Target, molybdopterin synthase catalytic subunit 2 from Mycobacterium: MTSAGTGPDGVTAVYHDAVVRAAIEAAPIDVGRYQQLADNPAAGALVTFVGAVRDHDRGRRVVALEYSAHPIAQAVLGRVAGDVAHAHRGVCGIAAAHRVGRLDVGEVALCVVVAAEHRRQAFGACRALVEAVKRDLPVWKLQVFTDSENEWVGAP

Starting design, a helical minibinder of 80 residues: MTEFERLLARLLDPGLPDEAFLRTQNQVNDFINSGEFGEEDFEKLKATVEKMKKMDLTPDRQVFLNFLMKVVARIEKALQ

Backbone model:
């Protein structure tokens, strides 16, 4: 059996058929494309989480972020998405991406789309996947601040 | 011992299981990017990086060391 739902450079392990894409993206994430990929005729609900670069942290102005990914990050993303699909009955589509490289303010760092039969399953699985990504996905950020007032410069 | 010191000590434990090491990497990165990371923490991070350079790390763990070396270099440049 071939890996179900994998795109170019996407998930290669078949952990759950509902996972249609799990990718580490070097280019800007097209949220609409991810919504289309996850959508499914059986779904009564589609829930999207977007984590974007904020213009401030700790009151300091943020200019940009840089994300790096461990080489296994894409496999980990596919695995955690599969675990979420397995744990949430009624999930019929998941598409997830984490961006790497330099991101400007407002760019999408994380996109998670869950399609499910009903809204409760879609919200539950989306929250679970976002939490699992934050905990387990080996992607690391380095913030760049424009303002080095009296605060210690090394703080993000 | 601060929480950050505990996290750094885990990076230096060659017996730490790989799953725990991956979680530790994320926790270290989160702290570095938090408002709690200060000058004393940076000195501890630099010391830990120097110790890690002397260890026989697996290729997977070397990836995180390389990232931390980039962090140190970026912060040192900003302090010029």
């Amino acid at each position: 059996m071939t890996s179900a739902g994998t795109g170019p450079d996407g998930v290669t392990a078949v952990y759950h058929d509902a996972v249609v894409r799990a990718a580490i993206e070097a280019a800007p994430i097209d949220v609409g494309r991810y919504q289309q990929l996850a959508d499914n005729p059986a779904a009564g609900a589609l829930v999207t989480f977007v984590g974007a670069v904020r213009d401030h942290d700790r009151g300091r102005r943020v200019v940009a972020l840089e994300y790096s990914a461990h080489p296994i990050a894409q496999a980990v993303l596919g695995r955690v998405a599969g675990d979420v699909a397995h744990a949430h009955r009624g999930v019929c589509g998941i598409a997830a991406a984490h961006r790497v490289g330099r991101l400007d303010v407002g760019e999408v760092a994380l996109c998670v789309v869950v399609a499910a039969e009903h809204r409760r399953q879609a919200f539950g699985a989306c929250r679970a996947l976002v939490e699992a990504v934050k905990r387990d996905l080996p992607v690391w950020k380095l913030q760049v601040f424009t303002d080095s007032e009296n605060e210690w410069v090394g703080a993000p | 011992m601060t929480e950050f010191e505990r996290l750094l000590a885990r990076l230096l434990d060659p017996g730490l299981p790989d799953e725990a090491f991956l979680r530790t990497q994320n926790q270290v990165n989160d702290f570095i990017n938090s408002g709690e990371f200060g000058e004393e923490d940076f000195e501890k991070l630099k010391a830990t990086v120097e110790k890690m350079k002397k260890m026989d790390l697996t290729p997977d763990r070397q990836v995180f060391l390389n990232f931390l070396m980039k962090v140190v270099a970026r912060i040192e440049k900003a302090l010029q």

The site centers on a target strand carrying W140, K141 and L142, with target R135, D136, H70, E66 and W152 around it. The binder meets this surface mainly through helices 2 and 4. Computation, not measurement, supplies every structure here and every verdict on whether binding rises, falls or holds. Each mutant is made from, and compared with, the best design so far, called the incumbent. All mutations are in the binder, and target residues are marked as such.

The first mutant changes L to F at position 22, S to P at position 34 and F to Y at position 67. L22 rests on target I72 and P138, loop residue S34 grazes target R58, and F67 lies against target W140. It ranks about level with the starting design, which remains the incumbent. Y67 still meets target W140, suggesting room for a hydroxyl, and P34 stays peripheral. F22 loses target P138, and binder F42 loses target W152.

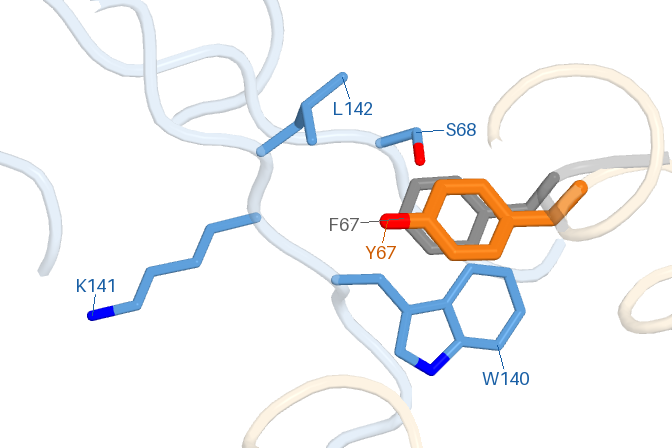
F to Y at position 67 near target W140 and K141, with the old side chain gray, the new one orange and target residues blue. These views use one predicted model apiece and draw its polar contacts as dashes; some don't hold up in repeat predictions, and the text doesn't count them.

Next come N to W at position 26, K to G at position 70 and L to G at position 79. N26 hydrogen-bonds to target W140 and the backbone of target R135 and L137, K70 pairs with target E66, and L79 touches target V153. Predicted binding is greatly diminished, and no reliable pose emerges. Tryptophan probably cannot reproduce asparagine's compact bonding, and the glycines may also loosen helix 4.

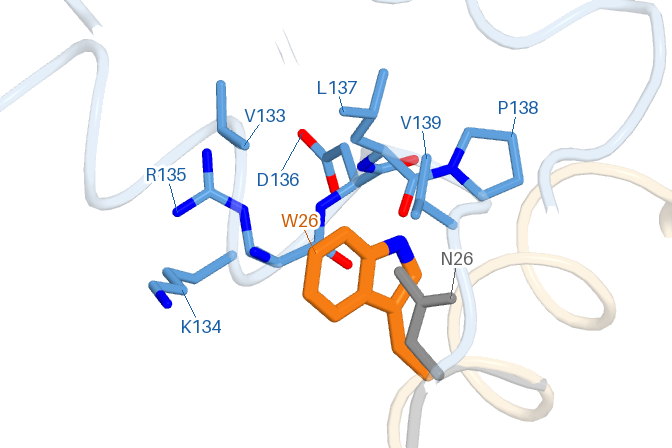
N to W at position 26, overlaid on the incumbent's pose near target R135 and L137.

A single mutation follows, R to N at position 23. This helix 2 arginine forms a salt bridge with target D136 while lying against the like-charged target R135. The mutant ranks lower. Its placement is uncertain, but a short, neutral side chain presumably forfeits a useful charge pair.

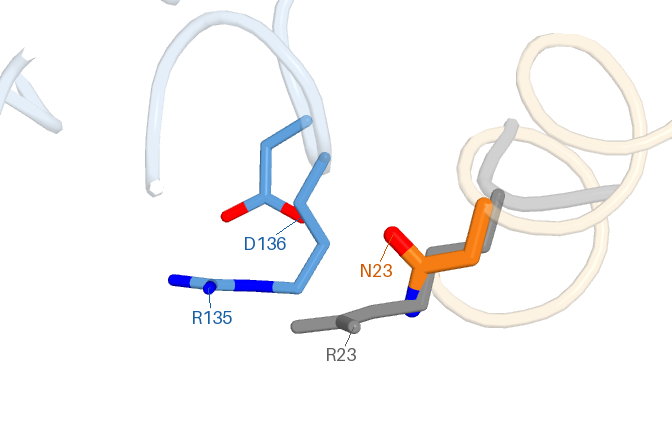
R to N at position 23, beside target R135 and D136.

Now take N to E at position 33, D to S at position 60 and R to K at position 74. N33 hydrogen-bonds to the backbone of target K141, D60 engages target H70, and R74 contacts target E66 and L142. The combination is expected to reduce affinity. With no dependable pose, the cause is open, though glutamate lacks the amide that lets asparagine donate a hydrogen bond.

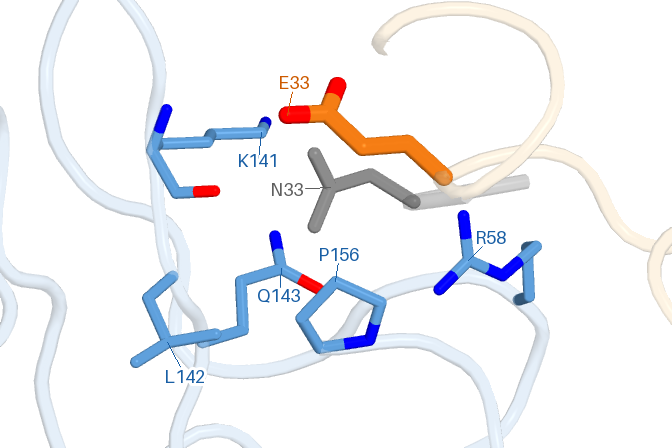
N to E at position 33, near target K141 and Q143.

In the loop before helix 3, G to D at position 38 replaces a residue that only brushes target W152. Predicted binding is essentially unchanged, and the mutation is not kept. Aspartate makes the same marginal contact, while binder L22 slips off target I72 at no apparent cost.

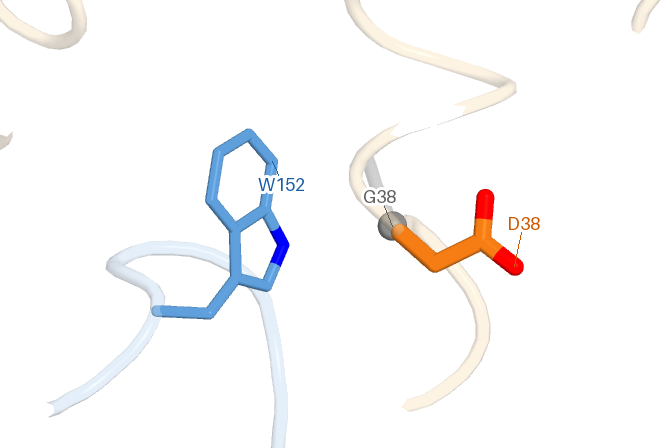
G to D at position 38, beside target W152.

F to L at position 42 alters a helix 3 residue whose ring sits against target W152. This mutant is expected to be a weaker binder. It has no trustworthy pose; the smaller leucine may fill less space, either against the target or between the binder's own helices.

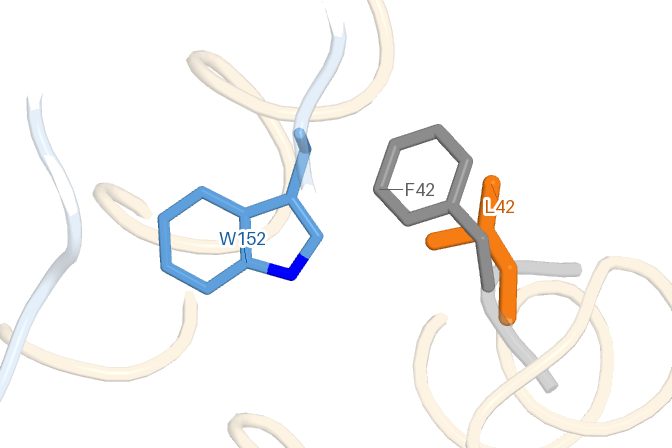
F to L at position 42, beside target W152.

Another mutant combines G to D at position 38, P to K at position 59 and D to S at position 60. G38 skims target W152, P59 has no lasting target contact, and D60, near the start of helix 4, leans on target H70 and makes a backbone hydrogen bond to it. The mutant ranks higher and becomes the incumbent. S60 keeps that bond and adds one through its side chain, D38 reaches target P156, and K59 stays clear. The serine hydroxyl plausibly helps, but it is not tested alone, and it also appeared in a mutant that ranked lower.

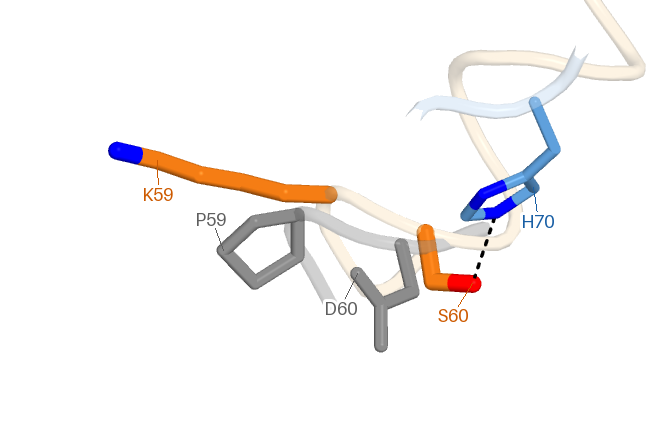
D to S at position 60 and P to K at position 59, near target H70.

On this background come L to P at position 22, F to H at position 64 and K to L at position 70. L22 contacts target I72 and P138, F64 meets target W140, and K70 touches target E66 and L142. These mutations are predicted to destabilize the complex severely, leaving no clear pose. Each is suspect: proline disrupts helices, histidine is more polar than phenylalanine, and leucine cannot form a salt bridge.

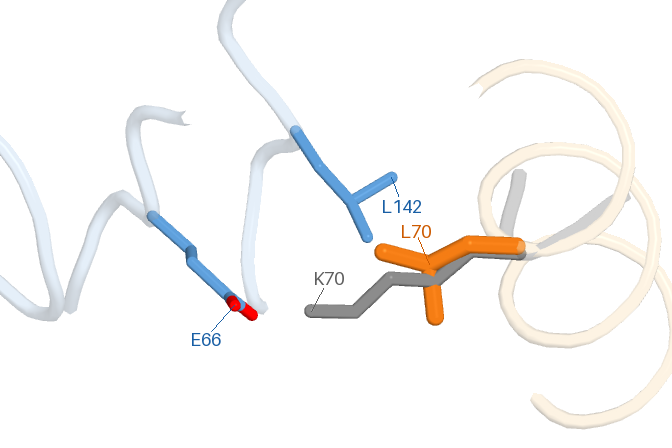
K to L at position 70, overlaid on the incumbent's pose near target E66 and L142.

Consider R to D at position 23, A to V at position 78 and L to M at position 79. R23 pairs with target D136, A78 makes no consistent contact, and L79 rests on target V153. The mutant ranks far lower and cannot be placed reliably. Aspartate would face another acid at target D136, a likely penalty given that asparagine here was already unfavorable, although the other mutations may contribute.

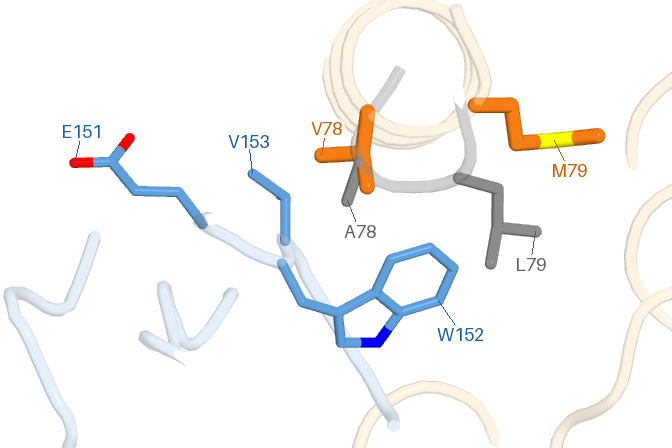
A to V at position 78 and L to M at position 79, near target W152 and V153.

E to R at position 39 reverses the charge of a helix 3 residue that lightly touches target W152 and P156. It is expected to enhance affinity greatly and is carried forward. R39 itself only grazes target W152, while binder F67 gains target S68 and binder L79 loses target V153. These contacts do not explain so large a gain; longer-range attraction to acidic target residues is one possibility.

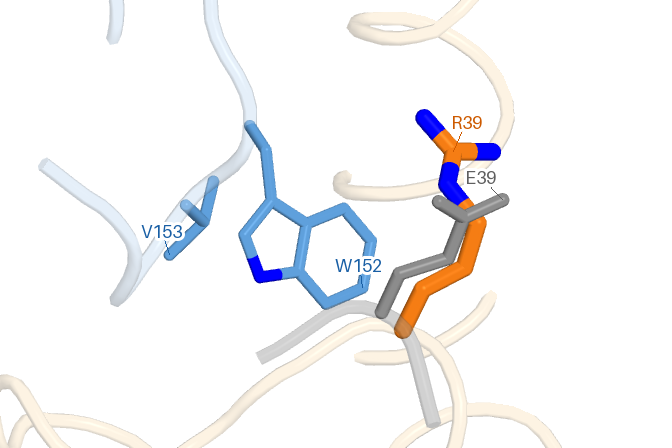
E to R at position 39, near target W152 and V153.

The next set is R to K at position 23, N to M at position 29 and I to W at position 75. R23 bridges to target D136, N29 lies on target W140 and bonds to the backbone of target K141, and I75 meets target W152. The result is expected to be a much weaker binder. K23 hardly reaches its acidic partner, and M29 loses the backbone bond, although M29 and W75 retain their tryptophan contacts. Nonpolar packing apparently cannot replace the lost polar links.

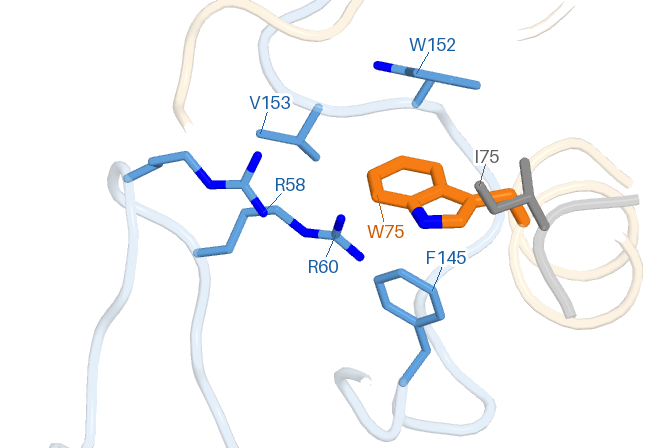
I to W at position 75, near target F145 and W152.

Q to K at position 25, R to Y at position 39 and R to Q at position 74 arrive together. Q25 contacts target W140, R39 brushes target W152, and R74 lies along target L142. They are predicted to diminish binding sharply, with no credible pose to inspect. Losing the positive charge at position 39 may matter, but its share cannot be separated.

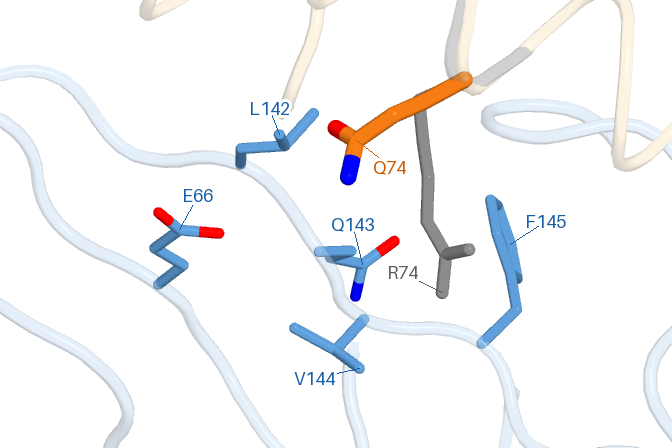
R to Q at position 74, overlaid on the incumbent's pose near target E66 and L142.

Then come T to S at position 2, R to E at position 10 and Q to G at position 25. Of the old residues, only Q25 steadily touches the target, at W140. The trio is predicted to boost binding and joins the incumbent. None of the new residues holds a target contact, but binder L22 gains target H70 and binder N33 gains target Q143, while binder F67 leaves target S68. Removing the glutamine side chain may let helix 2 settle differently, though the distant mutations could also be responsible.

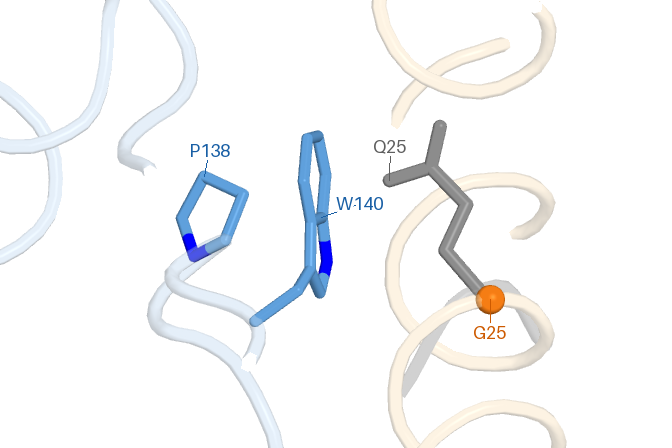
Q to G at position 25, near target P138 and W140.

A further mutant carries N to D at position 26, S to Y at position 34 and V to R at position 71. N26 bonds to target R135, L137 and W140, S34 skims target R58, and V71 sits against target L142. It ranks far lower, and its pose is unresolved. Aspartate matches asparagine in size but cannot donate to backbone carbonyls, and arginine brings bulk and charge to a nonpolar contact. Either could account for the drop.

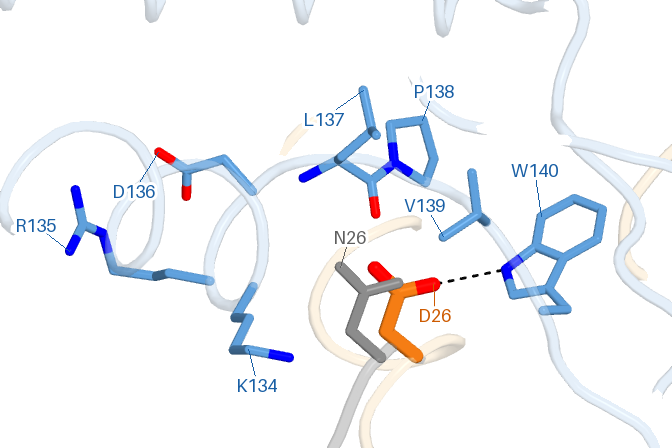
N to D at position 26, near target R135, L137 and W140.

Turn to F to A at position 42, V to L at position 63 and F to H at position 64. F42 contacts target W152, V63 nestles among target H70, P71 and W140, and F64 also meets that W140. A large destabilization of the complex is predicted. A42 loses contact, L63 keeps only target P71, and H64 stays on target W140. Binder N33 loses its bond to the target backbone, and new contacts from binder S60, R74 and A78 do not compensate. Poorer packing around both tryptophans seems the likely cause.

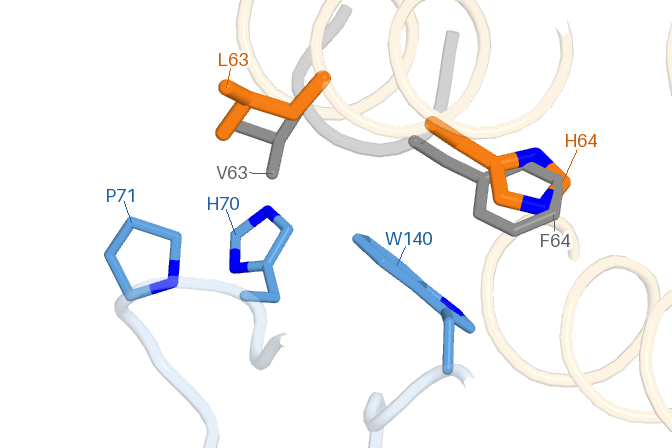
V to L at position 63 and F to H at position 64, near target H70, P71 and W140.

R to E at position 39 restores the original residue where arginine now rests against target W152. The reversal is expected to reduce affinity and is not kept. E39 touches the same tryptophan, and binder L79 regains target V153, so lost contacts offer no explanation. Charge is the more plausible reason, consistent with the earlier swap in the opposite direction.

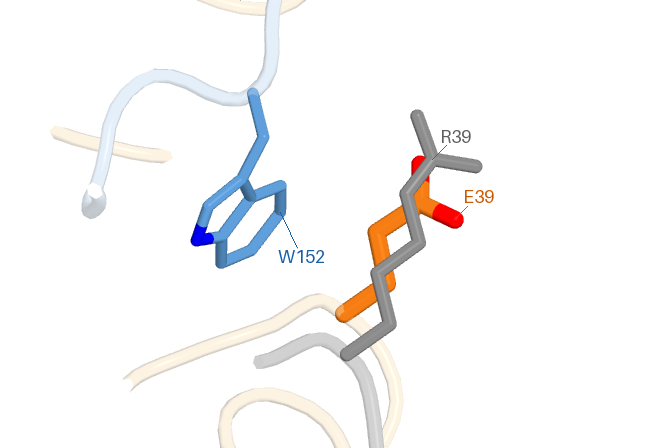
R to E at position 39, beside target W152.

The best design overall carries S2, E10, G25, D38, R39, K59 and S60. It ranks far higher than the start and has a confidently modelled interface.

Final sequence: MSEFERLLAELLDPGLPDEAFLRTGNQVNDFINSGEFDREDFEKLKATVEKMKKMDLTKSRQVFLNFLMKVVARIEKALQ

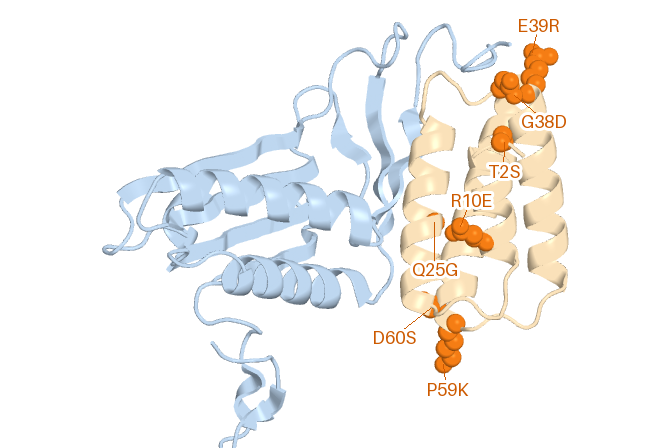
The whole final complex, with the target pale blue, the binder pale orange and side chains that differ from the start as orange spheres.

Against this target, the predictions favor precise polar contacts from helix 2. Asparagines at binder positions 26, 29 and 33 hydrogen-bond to the target backbone, and arginine at position 23 reaches target D136. Every mutant that replaces one of these ranks lower, though only position 23 is tested alone.

They also favor nonpolar cover for the target's tryptophans. Binder V63, F64 and an aromatic ring at position 67 surround target W140, while binder F37, F42, I75 and L79 gather at target W152, with phenylalanine preferred to leucine at position 42. Between these patches, binder K70, V71 and R74 cover target L142, and R74 pairs with target E66. At the rim, arginine at position 39 is the best-supported gain. Serine at position 60, bonding to target H70, and glycine at position 25 are favored only as members of groups.

The predictions argue against acids at positions 23 and 39 and, less directly, against giving up the asparagine amides, putting small or charged side chains in the nonpolar patches, or placing proline within helix 2.